The target was a creatinase N-terminal domain-containing protein from Pseudoalteromonas, with the sequence: MLRSELKNELDQNHMDAVILSYADSNHYLAGGLDALGNYHLLTDRQGKTMTYNSLREAELVLAELGATQATFDMETAYDEMIGNVSDGHCRFVMPLNKETL

The starting binder was an antibody Fv, with the sequence: VH: QVQLVQSGAEVKKPGASVKVSCKASGYTSTSPELHWVRQAPGQGLEWMGETILDSFFATYNEKFKGKATMTRDTSTSTAYMELSSLRSEDTAVYYCTIEDYLLHSLDYWGQGTLVTVSS VL: DIVMTQTPLSLSVTPGQPASISCRSSQSLQHSDGKTLLEWYLQKPGQSPKLLIYKASDRESGVPDRFSGSGSGTGFTLKISRVEAEDVGVYYCFQTLYQPYTFGGGTKLEIK

Structure prediction before any mutation:
């Protein structure tokens, strides 16, 4: 989806902001997660999925679109998952903005 | 106020390993980003990698894959970095540093832990 | 990896005089969203590094206004309008657009 479309979905609380990462990768994907559990990744105007070169870049893209937090969905190394039954992913929520006092 | 308190200096022989701890307190984020940075004597700063303190996520500077292992204990808000197969080139001050929020990258730094590797 | 090249390697400045430190990156640090992920740190003798400037030009809270950052693309400058004795130390630029994150080699500032 385009940045403007994601911004509208975030403003209406129709989606949660999401960052995706793959194991052993230095790049990230960003987008929205809908109530049905489907990912809607940011694309350029030709429909090509945008990739980001650092965690910080991906975080700032979503913060600029108005997200105050993001769900981070990470493909994990097996060593860090010893003893757990999982799909190989670590999911957690990150704040994107410093609280103003 | 955010505080990072690191374990004390270590003297090790070549081939040994060391585990540096970094206890974090006073942060407001539920999932703060913690980085490890090294500084060899008389040299500049090198970014080693980052972890998210309350998760299993870690990403490494490729230079340090196989040398460094970053872990954590969520019950004590403590990050760890283990250095394996120590060599004299691993002699450095090792800093932990935290990004609590965006826009202020490495806001808060530990005091540093000197690791000396000598025969 | 992105190479960050700082010049000069060291400088000596008479108190009250200006100082200028340059940092050049091997690739543009400006994302298509207009962000510039370039920071400046000061490490005073015997201390941990301390953030001075982020996003190339924004001063961190508590940093004196005699410090200013500028630049875009591949070329960046830290200026100190009037150097004081407390400004002694090593200055590092740092980029967070590309992983691995990389520091410049450092610039040592001394008082003449």
């Amino acid at each position: 989806m385009l940045r403007s479309e994601l911004k509208n979905e975030l403003d209406q609380n129709h989606m949660d902001a999401v960052i995706l990462s793959y194991a052993d990768s230095n790049h990230y994907l960003a987008g929205g997660l809908d109530a049905l559990g489907n990912y809607h990744l940011l694309t350029d105007r030709q429909g090509k999925t945008m990739t980001y070169n650092s965690l910080r870049e991906a975080e700032l893209v979503l913060a600029e679109l108005g997200a105050t937090q993001a769900t981070f969905d990470m493909e994990t190394a097996y060593d860090e998952m010893i003893g757990n039954v999982s799909d190989g992913h670590c999911r957690f929520v990150m704040p994107l903005n410093k609280e103003t006092l | 106020q955010v505080q990072l308190v690191q374990s004390g200096a270590e003297v090790k022989k070549p081939g040994a390993s060391v585990k540096v701890s970094c206890k974090a307190s006073g942060y407001t984020s539920t999932s703060p980003e913690l980085h490890w940075v090294r500084q060899a004597p008389g040299q500049g700063l090198e970014w080693m990698g980052e972890t998210i303190l309350d998760s299993f996520f870690a990403t490494y500077n490729e230079k340090f894959k196989g040398k460094a292992t970053m872990t954590r204990d969520t019950s004590t808000s403590t990050a760890y970095m283990e250095l394996s197969s120590l060599r004299s080139e691993d002699t450095a001050v090792y800093y932990c540093t935290i990004e609590d929020y965006l826009l202020h990258s490495l806001d808060y730094w530990g005091q540093g832990t000197l690791v000396t590797v000598s025969s | 990896d992105i190479v960050m090249t700082q010049t000069p390697l060291s400088l000596s400045v008479t108190p009250g005089q200006p100082a200028s430190i340059s940092c050049r990156s091997s690739q543009s640090l400006q994302h298509s969203d207009g962000k510039t992920l370039l920071e400046w740190y000061l490490q005073k003798p015997g201390q941990s590094p301390k953030l001075l400037i982020y996003k190339a030009s924004d001063r961190e809270s508590g940093v004196p206004d005699r410090f200013s950052g500028s630049g875009s693309g591949t070329g960046f400058t830290l200026k100190i309008s009037r150097v004081e004795a407390e400004d002694v130390g090593v200055y590092y630029c740092f980029q967070t657009l590309y992983q691995p994150y990389t520091f410049g080699g450092g610039t040592k500032l001394e008082i003449k």

The site centred on a target helix bearing Arg56, Glu57, Glu59, Leu60 and Glu64. Light CDR3 lay along the preceding Asn53 and Ser54 and reached Tyr28, while heavy CDR2 covered a hydrophobic patch formed by Met74, Phe92 and Met94. Numbering runs sequentially along each chain, and residues not marked heavy or light belong to the target. All structures and effects on binding were inferred by computation, not observed.

The first mutant carried heavy L53P, at a CDR2 leucine with no steady target contact. Predicted affinity was much lower, and the complex could not be modelled with confidence. Proline may have strained the loop in this background, but the contacts offered no explanation.

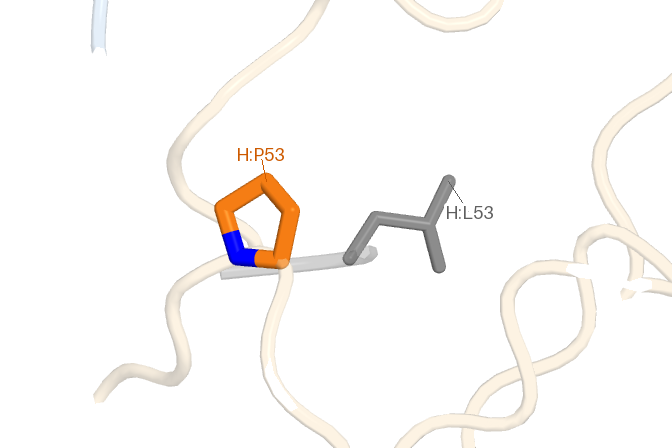
Heavy L53P is shown with the old side chain gray and the new one orange; target residues, blue in the close-ups, are here too distant to be drawn. These views use one predicted model apiece and draw its polar contacts as dashes; the discussion ignores those that don't recur across predictions.

Heavy D54N, heavy E99D and light D33V were then combined in the starting design. Heavy Asp54 had no steady contact, heavy Glu99 formed a salt bridge with Arg56 but lay near Glu59, and light Asp33 paired with Arg3 but lay near Glu64. The mutant was a better predicted binder and became the best design so far. Heavy Asp99 kept its salt bridge without approaching Glu59, light Val33 rested against Leu60, and heavy Asn54 remained unengaged. Heavy Glu33 also gained a bridge to Arg56. Relief of two charge repulsions was a likely cause, although no substitution was tested alone.

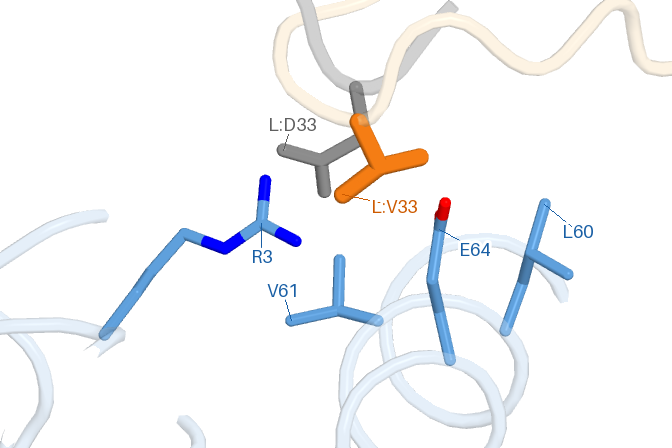
Light D33V is shown with target Arg3, Leu60, Val61 and Glu64.

The next mutant paired heavy S31D with light Y101R. Heavy Ser31 lay against Phe92 and Met94, while light Tyr101 contacted Ser54 and hydrogen-bonded to the Arg56 backbone. The pair was predicted to weaken binding greatly, and no reliable binding mode emerged. An acid on a hydrophobic patch and an arginine near Arg56 could each have been costly.

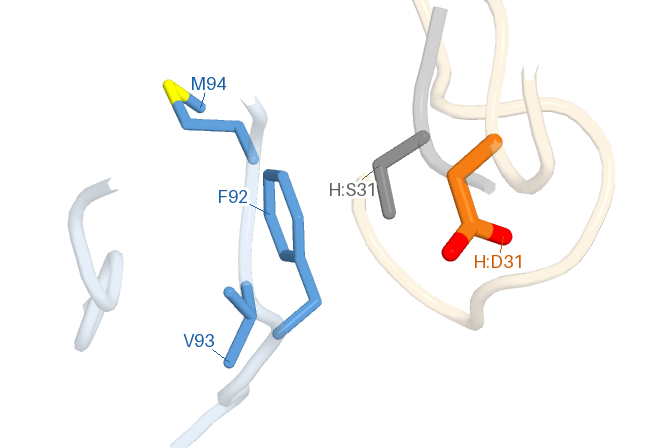
Heavy S31D is shown beside target Phe92, Val93 and Met94.

Heavy E33G was tested with light Q99E. Heavy Glu33 bridged to Arg56 and touched Met94, though close to Glu59. Light Gln99 contacted Asn26 and Ser54 and hydrogen-bonded to Tyr28 and the backbones of Asn53 and Leu55. Predicted affinity was essentially unchanged, and neither substitution was kept. Light Glu99, similar in shape to glutamine, preserved those hydrogen bonds. Heavy Gly33 made no steady contact, so the loss of an attraction may have been offset by the loss of a repulsion.

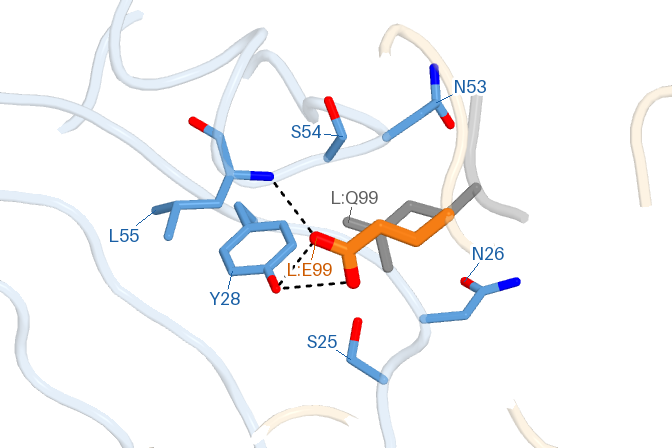
Light Q99E is shown with target Asn26, Tyr28, Asn53, Ser54 and Leu55.

Heavy F57I and light V33Y altered two hydrophobic contacts, that of heavy Phe57 with Leu55 and Met74 and that of light Val33 with Leu60. The result was a far poorer predicted binder. Heavy Ile57 touched Met74, Cys90 and Phe92 but no longer Leu55, and light Tyr33 left Leu60 for Arg3, Val61 and Glu64. Both still met the target, so the fault may have lain in shape, with a flat ring removed at one position and added at the other.

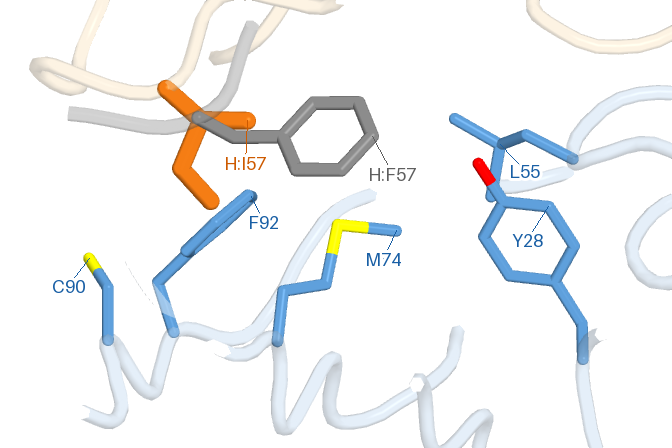
Heavy F57I is shown among target Tyr28, Leu55, Met74, Cys90 and Phe92.

Two histidines were replaced in the mutant carrying heavy H104R and light H31S. Heavy His104 lay against Lys98, and light His31 touched and hydrogen-bonded to Glu57. Predicted affinity was higher, and both substitutions were carried forward. Heavy Arg104 contacted Thr100, whereas light Ser31 only grazed Glu57 and Leu60, and heavy Glu33 lost its bridge to Arg56. These contacts did not explain the gain, although added positive charge may have suited an acidic target.

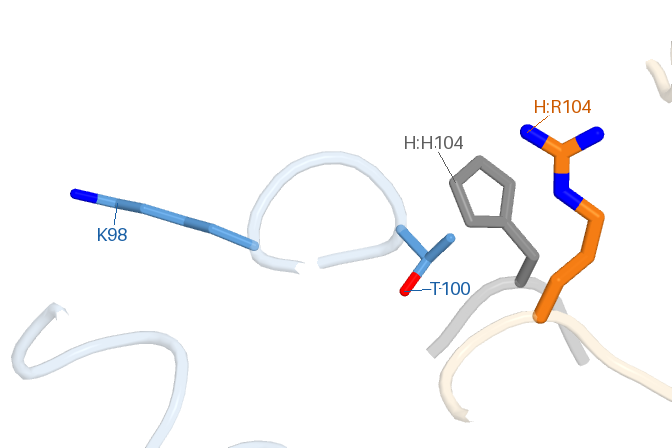
Heavy H104R is shown with target Lys98 and Thr100.

Light Y101N, made alone, replaced the tyrosine that lay on Ser54 and hydrogen-bonded to the Arg56 backbone. It was predicted to weaken binding severely. Light Asn101 held no steady contact, probably because asparagine, though able to form hydrogen bonds, was too short to reach the start of the helix and had no ring to cover Ser54.

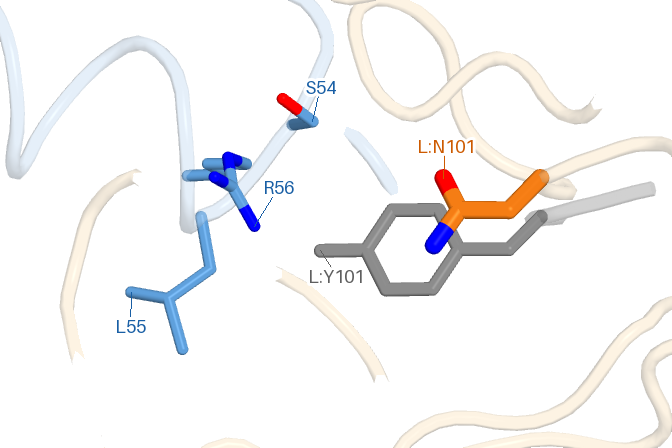
Light Y101N is shown with target Ser54, Leu55 and Arg56.

Heavy L53P reappeared together with heavy Y101K. Heavy Leu53 still had no steady partner, while heavy Tyr101 rested on Asn97. This mutant was a poorer predicted binder than the best design so far. Heavy Lys101 touched Thr100, heavy Pro53 remained unengaged, and heavy Ser31 lost its contacts with Met94 and the Val93 backbone. Proline was thus compatible with a modelled complex here, but may have disturbed the neighbouring CDR1. Its effect could not be separated from that of the lysine.

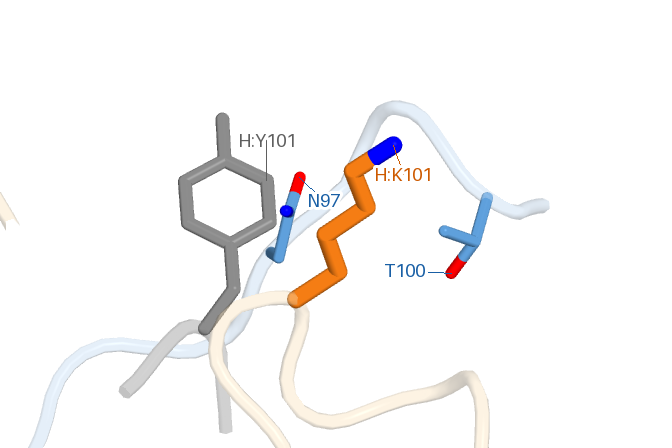
Heavy Y101K is shown beside target Asn97 and Thr100.

The single substitution heavy R104L removed the arginine that contacted Thr100. Predicted affinity was lower, even though heavy Leu104 settled against Arg56 and Leu60 and heavy Glu33 regained its bridge to Arg56. This suggested that a long, positively charged side chain was worth more here than added hydrophobic contact.

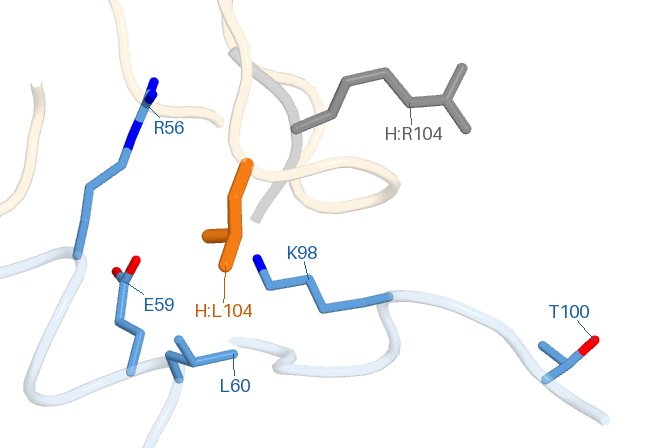
Heavy R104L is shown with target Arg56, Glu59, Leu60, Lys98 and Thr100.

Heavy L103S, heavy S105D and light L97K were introduced together. Heavy Leu103 only brushed Arg56, Asn97 and Thr100, and heavy Ser105 scarcely reached Arg56. Light Leu97 lay against Glu57 and hydrogen-bonded through its backbone to Ser54. The mutant was neither a better nor a poorer predicted binder and was set aside. Light Lys97 kept these contacts and added a salt bridge with Glu57, while the new heavy residues made little or no contact. The bridge may have been worth little, as is common at protein surfaces, or been offset by the other substitutions.

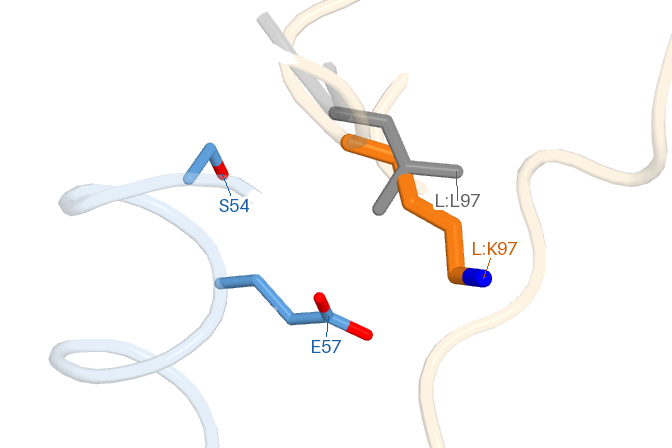
Light L97K is shown with target Ser54 and Glu57.

Another mutant combined heavy S29T, heavy Y101N and light Q99F. Heavy Ser29 grazed Pro95, heavy Tyr101 touched Asn97, and light Gln99 hydrogen-bonded to Asn26, Tyr28, Asn53 and Leu55. The combination was predicted to weaken binding. Light Phe99 lay on Asn26 but retained only the main-chain hydrogen bond with Asn53, and neither new heavy residue engaged the target appreciably. Light Glu39 also lost its salt bridge with Arg56. The inability of a phenyl ring to replace the amide's hydrogen bonds plausibly contributed.

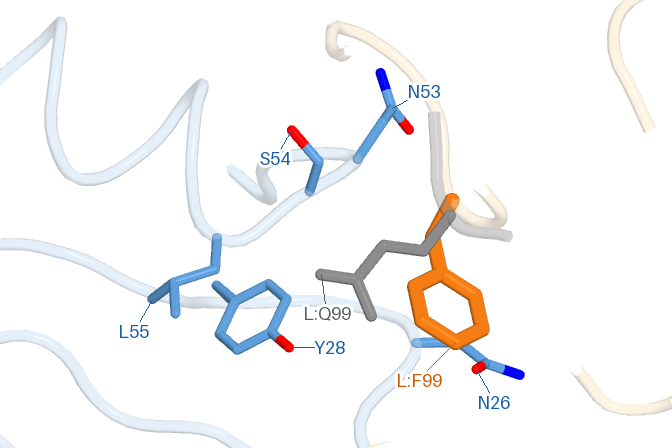
Light Q99F is shown among target Asn26, Tyr28, Asn53, Ser54 and Leu55.

Light T96S removed a methyl group from a residue that lay against Arg56 and hydrogen-bonded through its backbone to Ser54. The mutant had lower predicted affinity. Light Ser96 still touched Arg56 and gained a hydrogen bond to it, but the bond to Ser54 disappeared. The branched threonine may have held the loop backbone in the position that this bond required.

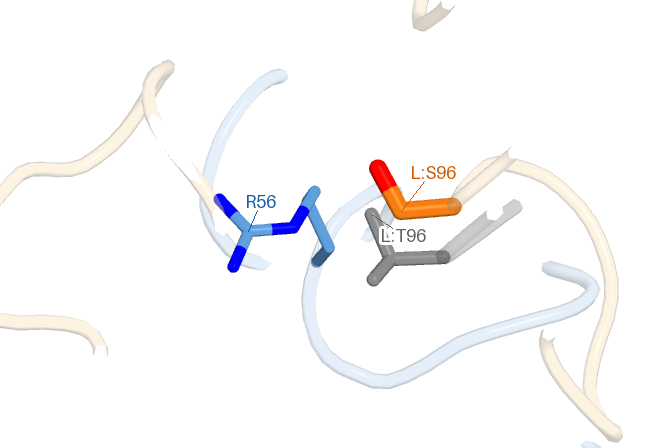
Light T96S is shown beside target Arg56.

At the adjacent position, light L97M replaced the leucine that contacted Glu57 and bonded through its backbone to Ser54. It was predicted to strengthen binding and was incorporated into the best design so far. Light Met97 kept the same partners. Elsewhere, heavy Phe56 gained a main-chain hydrogen bond with Ala77, heavy Phe57 reached Ser25, heavy Ser31 lost its bond to Val93, and Arg56 paired with heavy Glu33 in place of light Glu39. The more flexible methionine may have let the Fv settle differently, since its own contacts did not account for the gain.

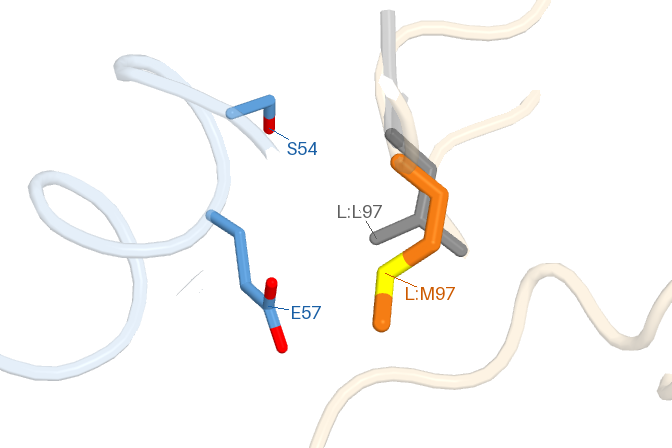
Light L97M is shown with target Ser54 and Glu57.

Heavy S55Y was next paired with light Q99I. Heavy Ser55 touched Phe92, and light Gln99 now hydrogen-bonded to Tyr28 and the backbones of Ser25, Asn53 and Leu55. Predicted affinity was far lower. Heavy Tyr55 contacted Cys90 and Phe92, but its neighbour heavy Phe56 lost Cys90 and Ala77. Light Ile99 touched Ser54 and kept only the Asn53 hydrogen bond. Crowding in heavy CDR2, the missing amide, or both could have been responsible.

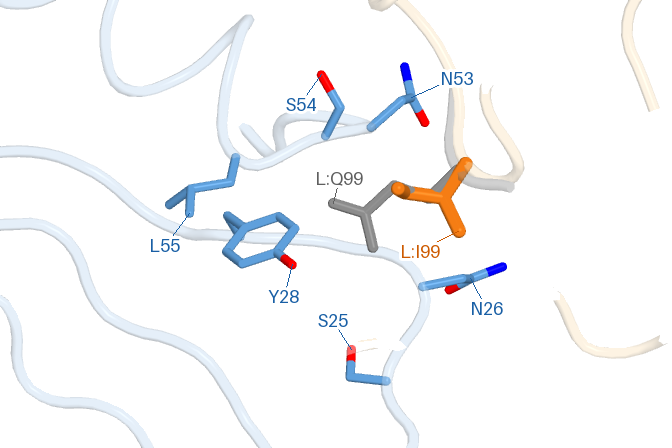
Light Q99I is shown with target Ser25, Tyr28, Asn53, Ser54 and Leu55.

Heavy I52Y and heavy F57M were combined with light Q99S. Heavy Ile52 covered Phe92 and Met94, heavy Phe57 lay on Ser25, Met74 and Phe92, and light Gln99 held the same hydrogen-bond network. This was a much poorer predicted binder. Both new heavy residues stayed on the hydrophobic patch, but heavy CDR2 lost contacts with Ser25, Ala77 and Cys90. Light Ser99 kept only the main-chain bond with Asn53, which suggested that a polar side chain also needed length here, although its share of the loss was unknown.

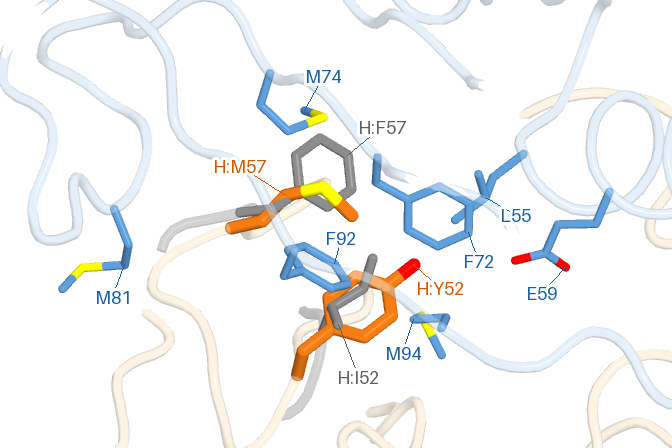
Heavy F57M and heavy I52Y are shown with target residues including Leu55, Phe72, Met74, Phe92 and Met94.

A further mutant carried heavy T59A, heavy Y101S and light K55T. Heavy Thr59 hydrogen-bonded to the Ser25 backbone, heavy Tyr101 now rested on Pro95, and light Lys55 only skimmed Leu60. Together the substitutions were predicted to weaken binding. Heavy Ala59 merely brushed Tyr28, heavy Ser101 bonded through its backbone to Arg56, and light Thr55 had no steady contact. Losing the threonine hydroxyl or the tyrosine ring may have outweighed the new bond.

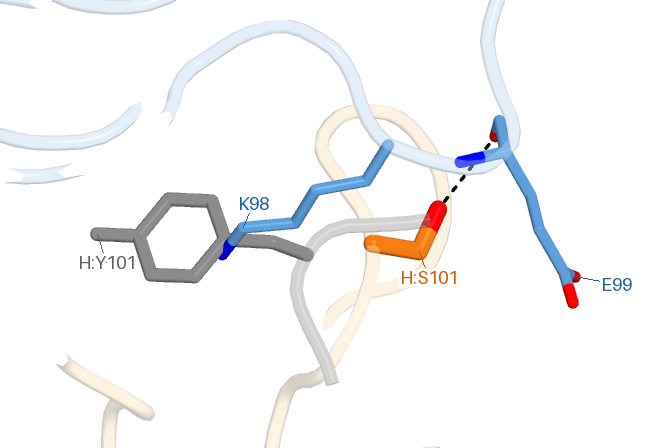
Heavy Y101S is shown near target Lys98 and Glu99, with the old binder superimposed on the new pose.

Heavy F57K and light V33E placed charges where heavy Phe57 had met Ser25, Met74 and Phe92 and light Val33 had met Leu60, Val61 and Glu64. Predicted affinity was much lower than that of the best design so far. Heavy Lys57 kept Met74 and bonded to the Glu75 backbone but lost Ser25 and Phe92. Light Glu33 formed a salt bridge with Arg3 but left Leu60. The new polar interactions apparently did not repay the cost of bringing charges onto largely hydrophobic surfaces.

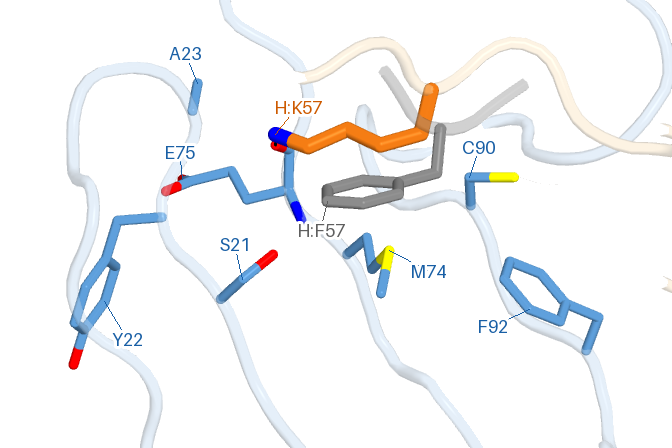
Heavy F57K is shown with target residues including Met74, Glu75, Cys90 and Phe92.

The best design overall carried heavy D54N, E99D and H104R and light H31S, D33V and L97M. It was a far better predicted binder than the starting Fv, and its interface was modelled with confidence.

Its sequence was: VH: QVQLVQSGAEVKKPGASVKVSCKASGYTSTSPELHWVRQAPGQGLEWMGETILNSFFATYNEKFKGKATMTRDTSTSTAYMELSSLRSEDTAVYYCTIDDYLLRSLDYWGQGTLVTVSS VL: DIVMTQTPLSLSVTPGQPASISCRSSQSLQSSVGKTLLEWYLQKPGQSPKLLIYKASDRESGVPDRFSGSGSGTGFTLKISRVEAEDVGVYYCFQTMYQPYTFGGGTKLEIK

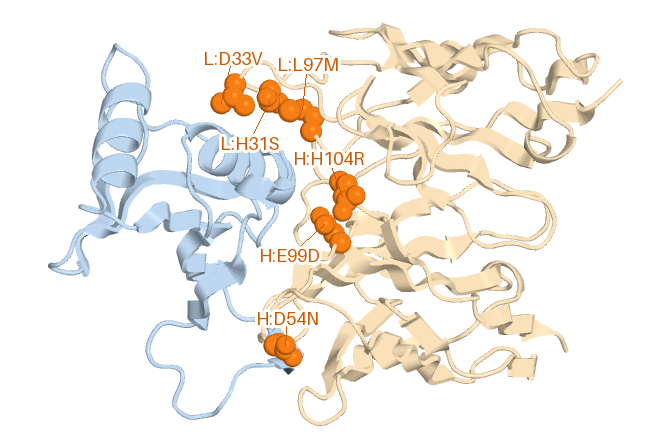
The final complex is shown with the target pale blue, the binder pale orange and the side chains that differ from the start as orange spheres.

Taken together, the predictions favored a binder whose light CDR3 was hydrogen-bonded to the target from Asn53 to Arg56. Single substitutions supported the branched light Thr96 and the long, aromatic light Tyr101, and preferred methionine to leucine at light position 97. Light position 99 appeared to need the length and polarity of glutamine, with glutamate tolerated, although it was never varied alone. Along the helix, the favored arrangement was a short acid at heavy position 99 to pair with Arg56 while avoiding Glu59, and a small hydrophobic residue at light position 33 against Leu60. Arginine was preferred to leucine at heavy position 104. On the patch formed by Met74, Phe92 and Met94, the best predicted binders retained heavy Ile52, the small heavy Ser55 and the aromatic heavy Phe57.

The predictions disfavored shortening the side chain at light position 96 or 101, and placing proline at heavy position 53. Less directly, because the evidence came from combined substitutions, they also argued against charges on the hydrophobic patch and against acidic or bulky residues at light position 33. A new salt bridge or hydrogen bond did not by itself ensure higher predicted affinity, particularly when it came at the expense of an existing contact.